Side-chain swaps in a nanobody against a Chloroflexota DUF309 protein

The surface that the nanobody covers on its target, a DUF309 domain-containing protein from Chloroflexota, comprises one face of a helix, the loop leading into it, and a stretch near the C terminus. All structures and binding effects described here are computed, and none has been tested by experiment.

Target sequence: MIMFDDCNQPLSDEALNGIVTFNAGEYYAQHDIFEALWANTDAPIRILYKAILQVGVGYYQIQQGNLRGAIKMLRRADKWLAQLPDVCRGVDVRQLRHDAKQVHDALMQNGLDHFDMRLLTRVKLVAE

Starting nanobody sequence: QVQLQESGGGLVQAGGSLRLSCAVSGITSNSYPAYWYRQAPGKQRELVAIIVSSGATDYADSAKGRFTISRDNTKNTVYLQMDNLKPEDTAVYYCNAQISNTQYWGQGTQVTVSS

Modelled complex:
Amino acid sequence: MIMFDDCNQPLSDEALNGIVTFNAGEYYAQHDIFEALWANTDAPIRILYKAILQVGVGYYQIQQGNLRGAIKMLRRADKWLAQLPDVCRGVDVRQLRHDAKQVHDALMQNGLDHFDMRLLTRVKLVAE
Amino acid sequence: QVQLQESGGGLVQAGGSLRLSCAVSGITSNSYPAYWYRQAPGKQRELVAIIVSSGATDYADSAKGRFTISRDNTKNTVYLQMDNLKPEDTAVYYCNAQISNTQYWGQGTQVTVSS
Repeated sequence: MIMFDDCNQPLSDEALNGIVTFNAGEYYAQHDIFEALWANTDAPIRILYKAILQVGVGYYQIQQGNLRGAIKMLRRADKWLAQLPDVCRGVDVRQLRHDAKQVHDALMQNGLDHFDMRLLTRVKLVAE
Repeated sequence: QVQLQESGGGLVQAGGSLRLSCAVSGITSNSYPAYWYRQAPGKQRELVAIIVSSGATDYADSAKGRFTISRDNTKNTVYLQMDNLKPEDTAVYYCNAQISNTQYWGQGTQVTVSS
């Protein structure tokens, strides 16, 4: 397990904007926000940005009806999420891993036919 | 010196409304992320609402449709409008402002919702 000293710091204003955008269901817009954060961050905390953005892209692919793209992206996101502690910068990573896996498993079981869009849950922030 | 002061809490009957205020002083910017948290007896503190620097907002599921976070930059005050209150909303409510990547907390204000 990778130790992340930076996980004890608050999210930047731009990362918070990314989460609020994600939670509004604007999954393409949140991708642009977190991709820029990821590209401009050399420290291991960049893994948090990549993990969130890839979950959002997976959810975007569901909105676009792209089953294969959604499954592929959620599998990639799971690998990034596995590298993070359960809470990082106030993000409930444990819940995000669980929620994204639940979406992936639902897609694997039933595809997009009758997919419950309520499974596309929010990134949750917790008090430290 | 950044300081936060909550007010507006109290006792209200179920279905009622309250407006919480968080006066923020000692700041040089009127554009910052702000939060409302709450903590009920024996429970962990939970996020209720956030307003980011741009003015965009988000809410916990328990608050959506009933609570509204807002900010008045001329008064440096963050608000939480709470409508259709339920007994499960009973908690100490805390304001938090993130100034220059440091989080500052108020002392909390008690909200009690009777059945």

Residues are numbered sequentially along each chain, without an antibody numbering scheme. At the start, the binding loops CDR1 and CDR2 cover the target helix around Asp13, Leu16 and Val20, while CDR3 meets target Pro10 and Leu11. CDR2 also reaches target Arg122, and the framework rests against target Leu125 and Ala127. Every swap is in the nanobody. Each variant is built on and compared with the working design, the best so far, and its swaps are carried forward only if it improves on that design.

1. The variant has glycine in place of Asp58, a CDR2 residue that lies against target Val20, hydrogen-bonds to Asn23 and forms a salt bridge with Arg122. Predicted binding drops sharply. No reliable pose emerges, probably because glycine leaves no side chain to span the helix and the C-terminal stretch.

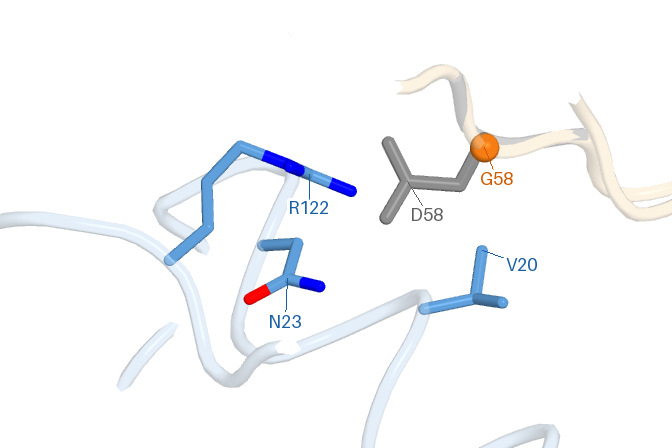
Glycine (orange) in place of Asp58 (gray), laid onto the earlier pose, with target Val20, Asn23 and Arg122 (blue). Dashes in these pictures mark polar contacts in a single prediction; the discussion ignores those that don't recur across predictions.

2. Phenylalanine stands in place of Ser53, threonine in place of Ser54 and phenylalanine in place of Asn101. In CDR2, Ser53 hydrogen-bonds to target Asp13 through side chain and backbone, and Ser54 grazes Asn17; in CDR3, Asn101 brushes target Pro10 and Ser12. As modelled, the variant seems a much weaker binder, with no dependable pose. Losing the hydroxyl beside target Asp13 is a plausible cause, though the swaps cannot be separated.

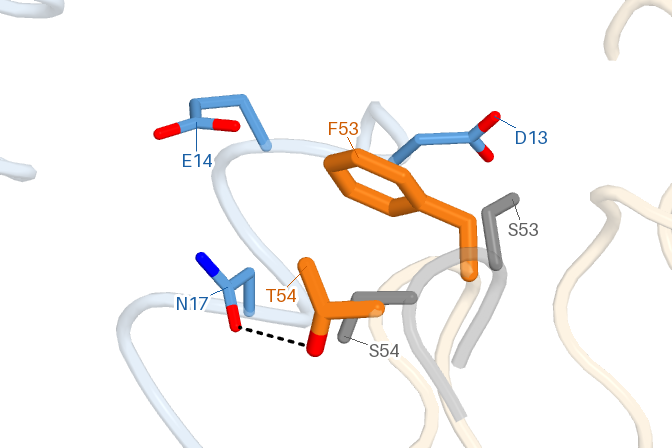
Phenylalanine in place of Ser53 and threonine in place of Ser54, with target Asp13, Glu14 and Asn17.

3. Asparagine is evaluated in place of Pro33, which sits in CDR1 against target Asp13 and Leu16. The computed effect on binding is strongly unfavorable, and the nanobody is no longer placed with confidence. Proline offers a compact nonpolar surface and restrains the backbone, and a flexible polar residue presumably does neither job.

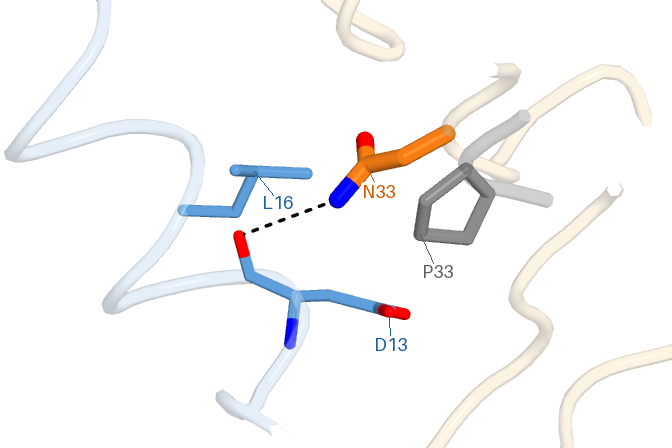
Asparagine in place of Pro33, with target Asp13 and Leu16.

4. This variant carries threonine in place of Ile50, proline in place of Asp58 and glutamate in place of Gln103. Ile50 of CDR2 rests on target Leu16, Asp58 reaches target Val20, Asn23 and Arg122, and Gln103 of CDR3 lies against target Pro10. The variant is predicted to associate far less readily than the working design, and its pose is uncertain. Reduced nonpolar cover and a proline-distorted backbone could both contribute.

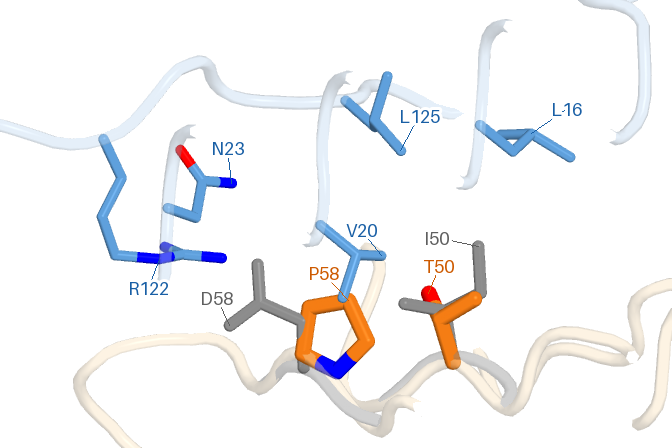
Proline in place of Asp58 and threonine in place of Ile50, laid onto the earlier pose, with target Leu16, Val20, Asn23, Arg122 and Leu125.

5. Serine is introduced in place of Pro33, glycine in place of Ser53 and leucine in place of Ala56. The first two old residues meet target Asp13, Pro33 also covers Leu16, and Ala56 of CDR2 just reaches target Val20. The result is a steep decline in predicted binding, without a settled pose. Removing both side chains that meet target Asp13 may suffice, so little can be concluded about the leucine.

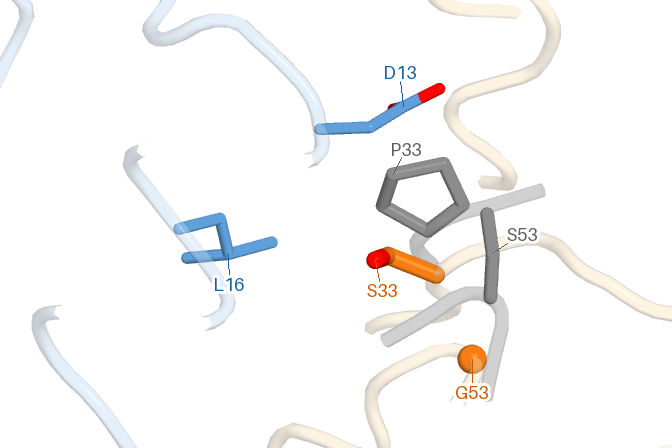
Serine in place of Pro33 and glycine in place of Ser53, with target Asp13 and Leu16.

6. Glutamate is tried in place of Asp58, phenylalanine in place of Tyr59 and arginine in place of Asn101. Asp58 pairs with target Arg122 beside Val20 and Asn23, the backbone of Tyr59 hydrogen-bonds to that same arginine, and Asn101 skims target Pro10 and Ser12. Binding falls heavily in the model, which finds no trustworthy pose. Keeping a negative charge at position 58 does not preserve this complex, but the responsible swap is unknown.

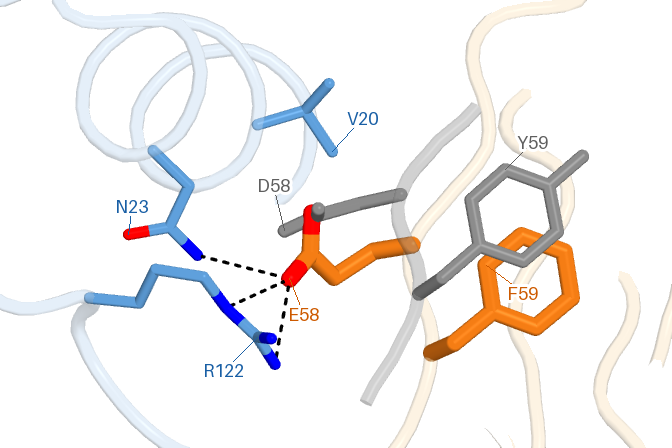
Glutamate in place of Asp58 and phenylalanine in place of Tyr59, with target Val20, Asn23 and Arg122.

7. CDR2 receives glutamate in place of Ser53, threonine in place of Ser54 and serine in place of Ala56. The old residues respectively hydrogen-bond to target Asp13, graze Asn17 and graze Val20. The modelled variant appears to be a weaker binder. It adopts a different pose, in which Glu53 and Thr54 make no lasting contact and Ser56 brushes target Arg68. Repulsion between the new glutamate and target Asp13 may help displace it.

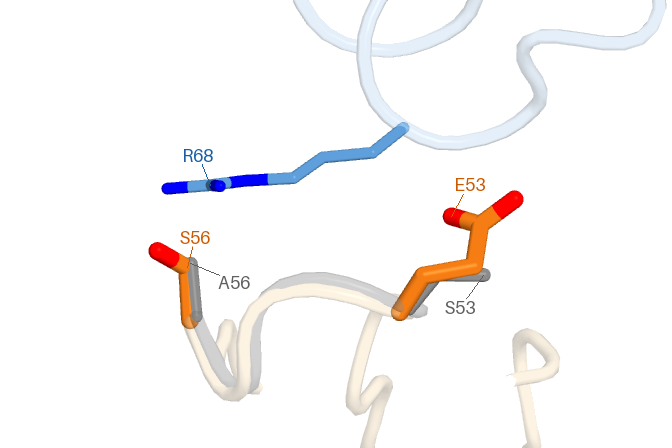
Glutamate in place of Ser53 and serine in place of Ala56, with the earlier nanobody laid onto the new pose near target Arg68.

8. Histidine in place of Ser53 alters only the residue hydrogen-bonded to target Asp13. The prediction for binding is very unfavorable, with no credible pose. Histidine can also donate a hydrogen bond, so the position probably depends on the small size and short reach of serine.

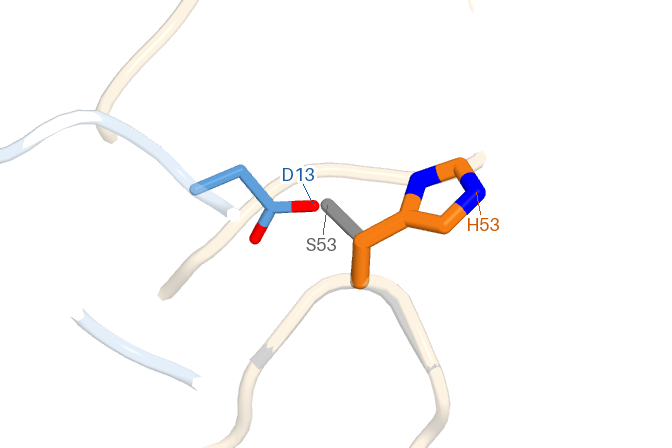
Histidine in place of Ser53, laid onto the earlier pose, with target Asp13.

9. The variant has arginine in place of Ala56, which makes only glancing contact with target Val20. It is predicted to associate far more readily and becomes the working design. Arg56 lies against target Val20, hydrogen-bonds to Thr21 and forms a salt bridge with Glu26, although the backbone bond from Ser53 to target Asp13 is lost. Arginine likely suits the site because its long stem covers the valine while its charged tip reaches the polar residues beyond.

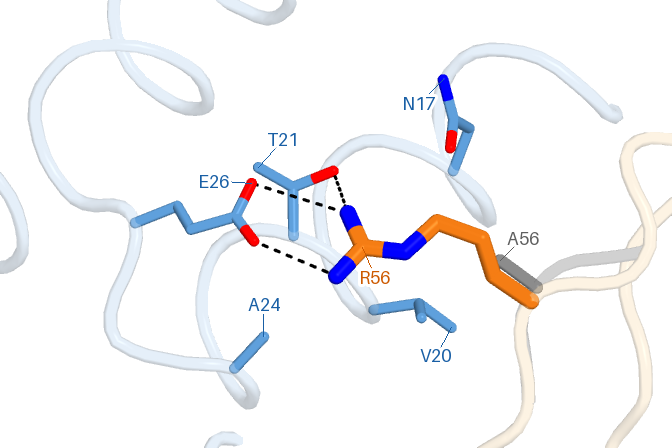
Arginine in place of Ala56, with target Asn17, Val20, Thr21, Ala24 and Glu26.

10. Serine is introduced in place of Val52, a CDR2 residue resting on target Leu16. A large decline in predicted binding follows, and no reliable pose remains. The smaller, polar side chain probably leaves a gap in the nonpolar cover over the leucine.

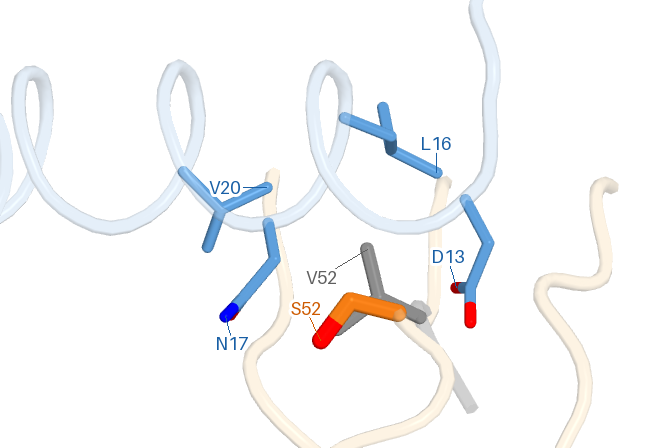
Serine in place of Val52, with target Asp13, Leu16, Asn17 and Val20.

11. Tyrosine is tried in place of Gln98, which lies in CDR3 against target Pro10 and hydrogen-bonds to the backbone of Leu11. Modelled binding drops steeply. Tyr98 still meets target Pro10, and Ser53 regains its backbone bond to target Asp13, but the bond to Leu11 disappears. This suggests that the glutamine amide supplies something that packing alone cannot replace.

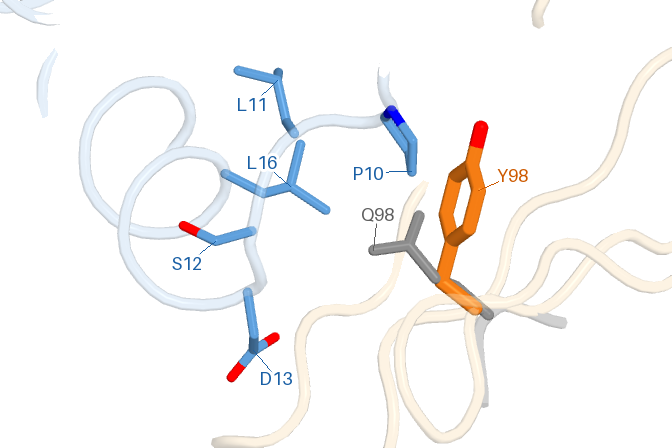
Tyrosine in place of Gln98, with target Pro10, Leu11, Ser12, Asp13 and Leu16.

12. Isoleucine stands in place of Gln103, the other CDR3 residue lying against target Pro10. In the modelled complex, the variant seems a weaker binder. Ile103 keeps the same contact, so the contacts do not explain the loss.

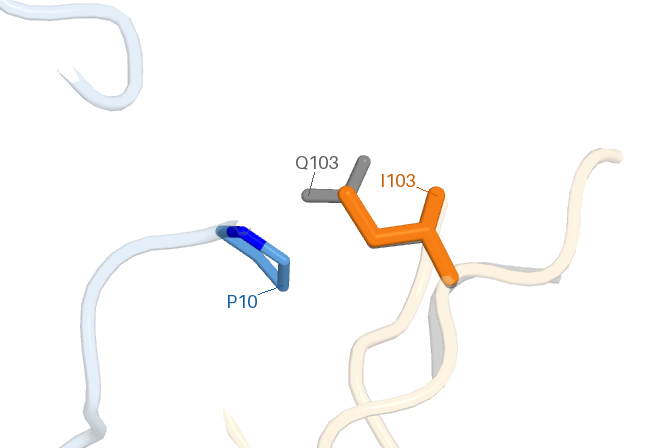
Isoleucine in place of Gln103, with target Pro10.

13. Alanine is evaluated in place of Ile50, together with leucine in place of Val52 and arginine in place of Asp58. Ile50 and Val52 cover target Leu16, while Asp58 engages target Asn23 and Arg122. The computed verdict on binding is strongly unfavorable, and the pose is unresolved. Reshaping the nonpolar cover and putting a positive charge beside target Arg122 are both plausible causes.

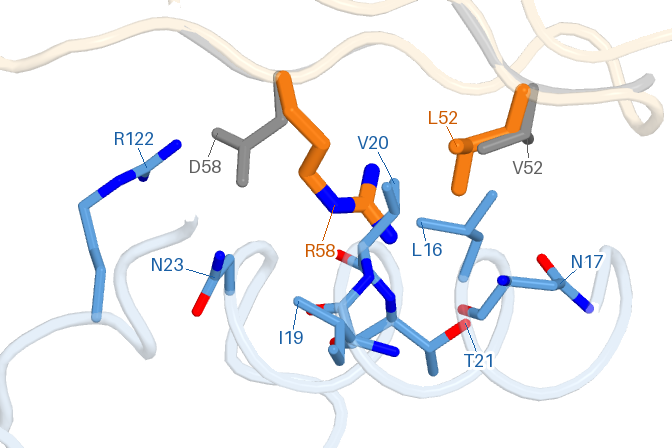
Arginine in place of Asp58 and leucine in place of Val52, laid onto the earlier pose, with target residues including Leu16, Val20, Asn23 and Arg122.

14. This variant carries arginine in place of Val52, lysine in place of Arg56 and leucine in place of Tyr59. Val52 rests on target Leu16, Arg56 spans target Val20, Thr21 and Glu26, and Tyr59 now only grazes target Arg122. The variant is expected to associate far less readily than the working design and has no convincing pose. A bulky charged residue over target Leu16 could account for this, leaving open whether lysine can serve at position 56.

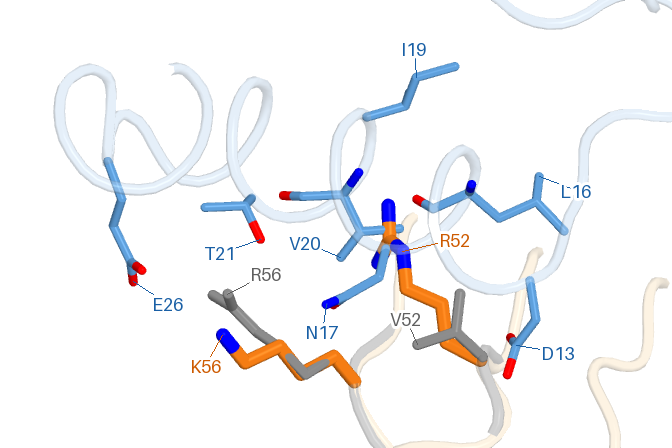
Arginine in place of Val52 and lysine in place of Arg56, laid onto the earlier pose, with target residues including Leu16, Val20, Thr21 and Glu26.

15. Tyrosine is introduced in place of Asp58, aspartate in place of Ser100 and glycine in place of Asn101. Asp58 bonds to target Asn23 and Arg122; in CDR3, Ser100 has no lasting contact and Asn101 skims target Pro10, Leu11 and Ser12. The result is a large improvement in predicted binding, and this variant, which retains Arg56, becomes the working design. Tyr58 lies along target Arg122, Lys124 and Leu125 and hydrogen-bonds to the Leu125 backbone, whereas Asp100 and Gly101 make no persistent contact. Elsewhere, Val52 gains contact with target Val20, Ser53 recovers its backbone bond to target Asp13, and framework Arg45 leaves target Ala127. The ring's broad packing plausibly outweighs the lost salt bridge, although no variant separates it from the CDR3 swaps.

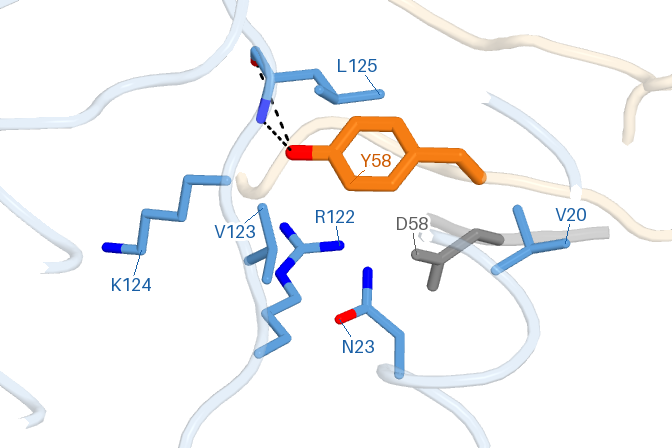
Tyrosine in place of Asp58, with target Val20, Asn23, Arg122, Val123, Lys124 and Leu125.

16. Leucine is tried in place of Gln98, which still lies against target Pro10 and bonds to the Leu11 backbone. Predicted binding falls sharply, and the pose becomes unreliable. Leucine is similar in size but has no side-chain hydrogen-bonding group, which again points to the amide.

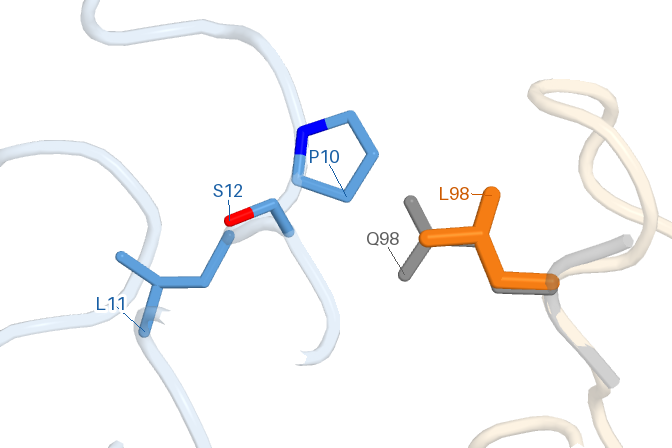
Leucine in place of Gln98, laid onto the earlier pose, with target Pro10, Leu11 and Ser12.

17. Methionine stands in place of Tyr35, tyrosine in place of Arg56 and valine in place of Gln103. Tyr35 of CDR1 now lightly touches target Leu11 and Leu16, Arg56 covers target Val20 and pairs with Glu26, and Gln103 meets target Pro10. As modelled, the variant seems a far weaker binder, without a dependable pose. Tyrosine cannot keep the salt bridge, but the other swaps may share the blame.

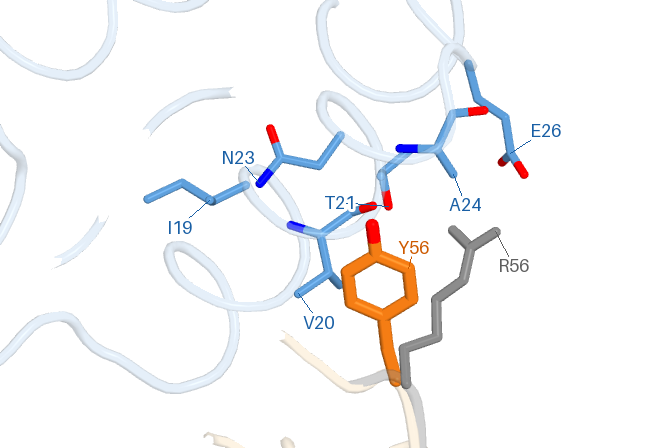
Tyrosine in place of Arg56, laid onto the earlier pose, with target residues including Val20, Thr21 and Glu26.

The best design overall is variant 15, which carries Arg56, Tyr58, Asp100 and Gly101. It has a confidently modelled interface and is predicted to bind far better than the starting nanobody.

Final nanobody sequence: QVQLQESGGGLVQAGGSLRLSCAVSGITSNSYPAYWYRQAPGKQRELVAIIVSSGRTYYADSAKGRFTISRDNTKNTVYLQMDNLKPEDTAVYYCNAQIDGTQYWGQGTQVTVSS

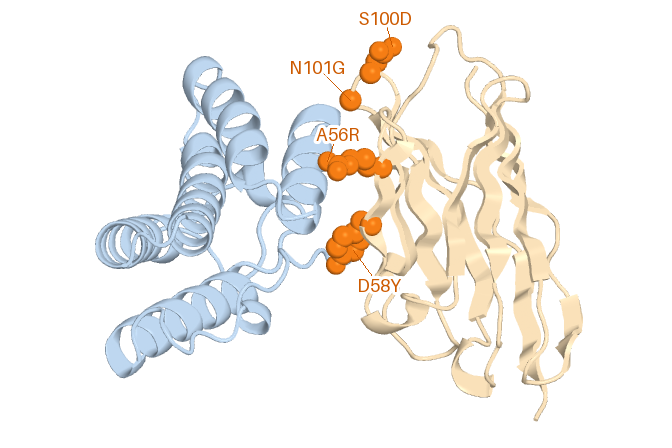
The final complex, with the target pale blue, the nanobody pale orange and the side chains that differ from the start as orange spheres.

Along the target helix, the predictions favor compact nonpolar side chains over Leu16, supplied by nanobody Pro33, Ile50 and Val52, and a small hydroxyl at position 53 for target Asp13. Position 56 does best with arginine, which covers target Val20 and reaches Glu26. At the preceding loop, the models prefer glutamine at position 98 to bond with the target Leu11 backbone and, less strongly, at position 103 beside target Pro10.

At the C-terminal stretch, the favored design lays Tyr58 along target Arg122, Lys124 and Leu125, though that gain comes together with Asp100 and Gly101. Framework Asp61 forms salt bridges with target Arg122 and Lys124, and framework Leu47 and Tyr37 cover target Leu125 and Ala127; these positions are not varied. The predictions argue against polar swaps at nanobody positions 33 and 52, bulk or negative charge at 53, removal of the side chain at 58, and loss of the amide at 98.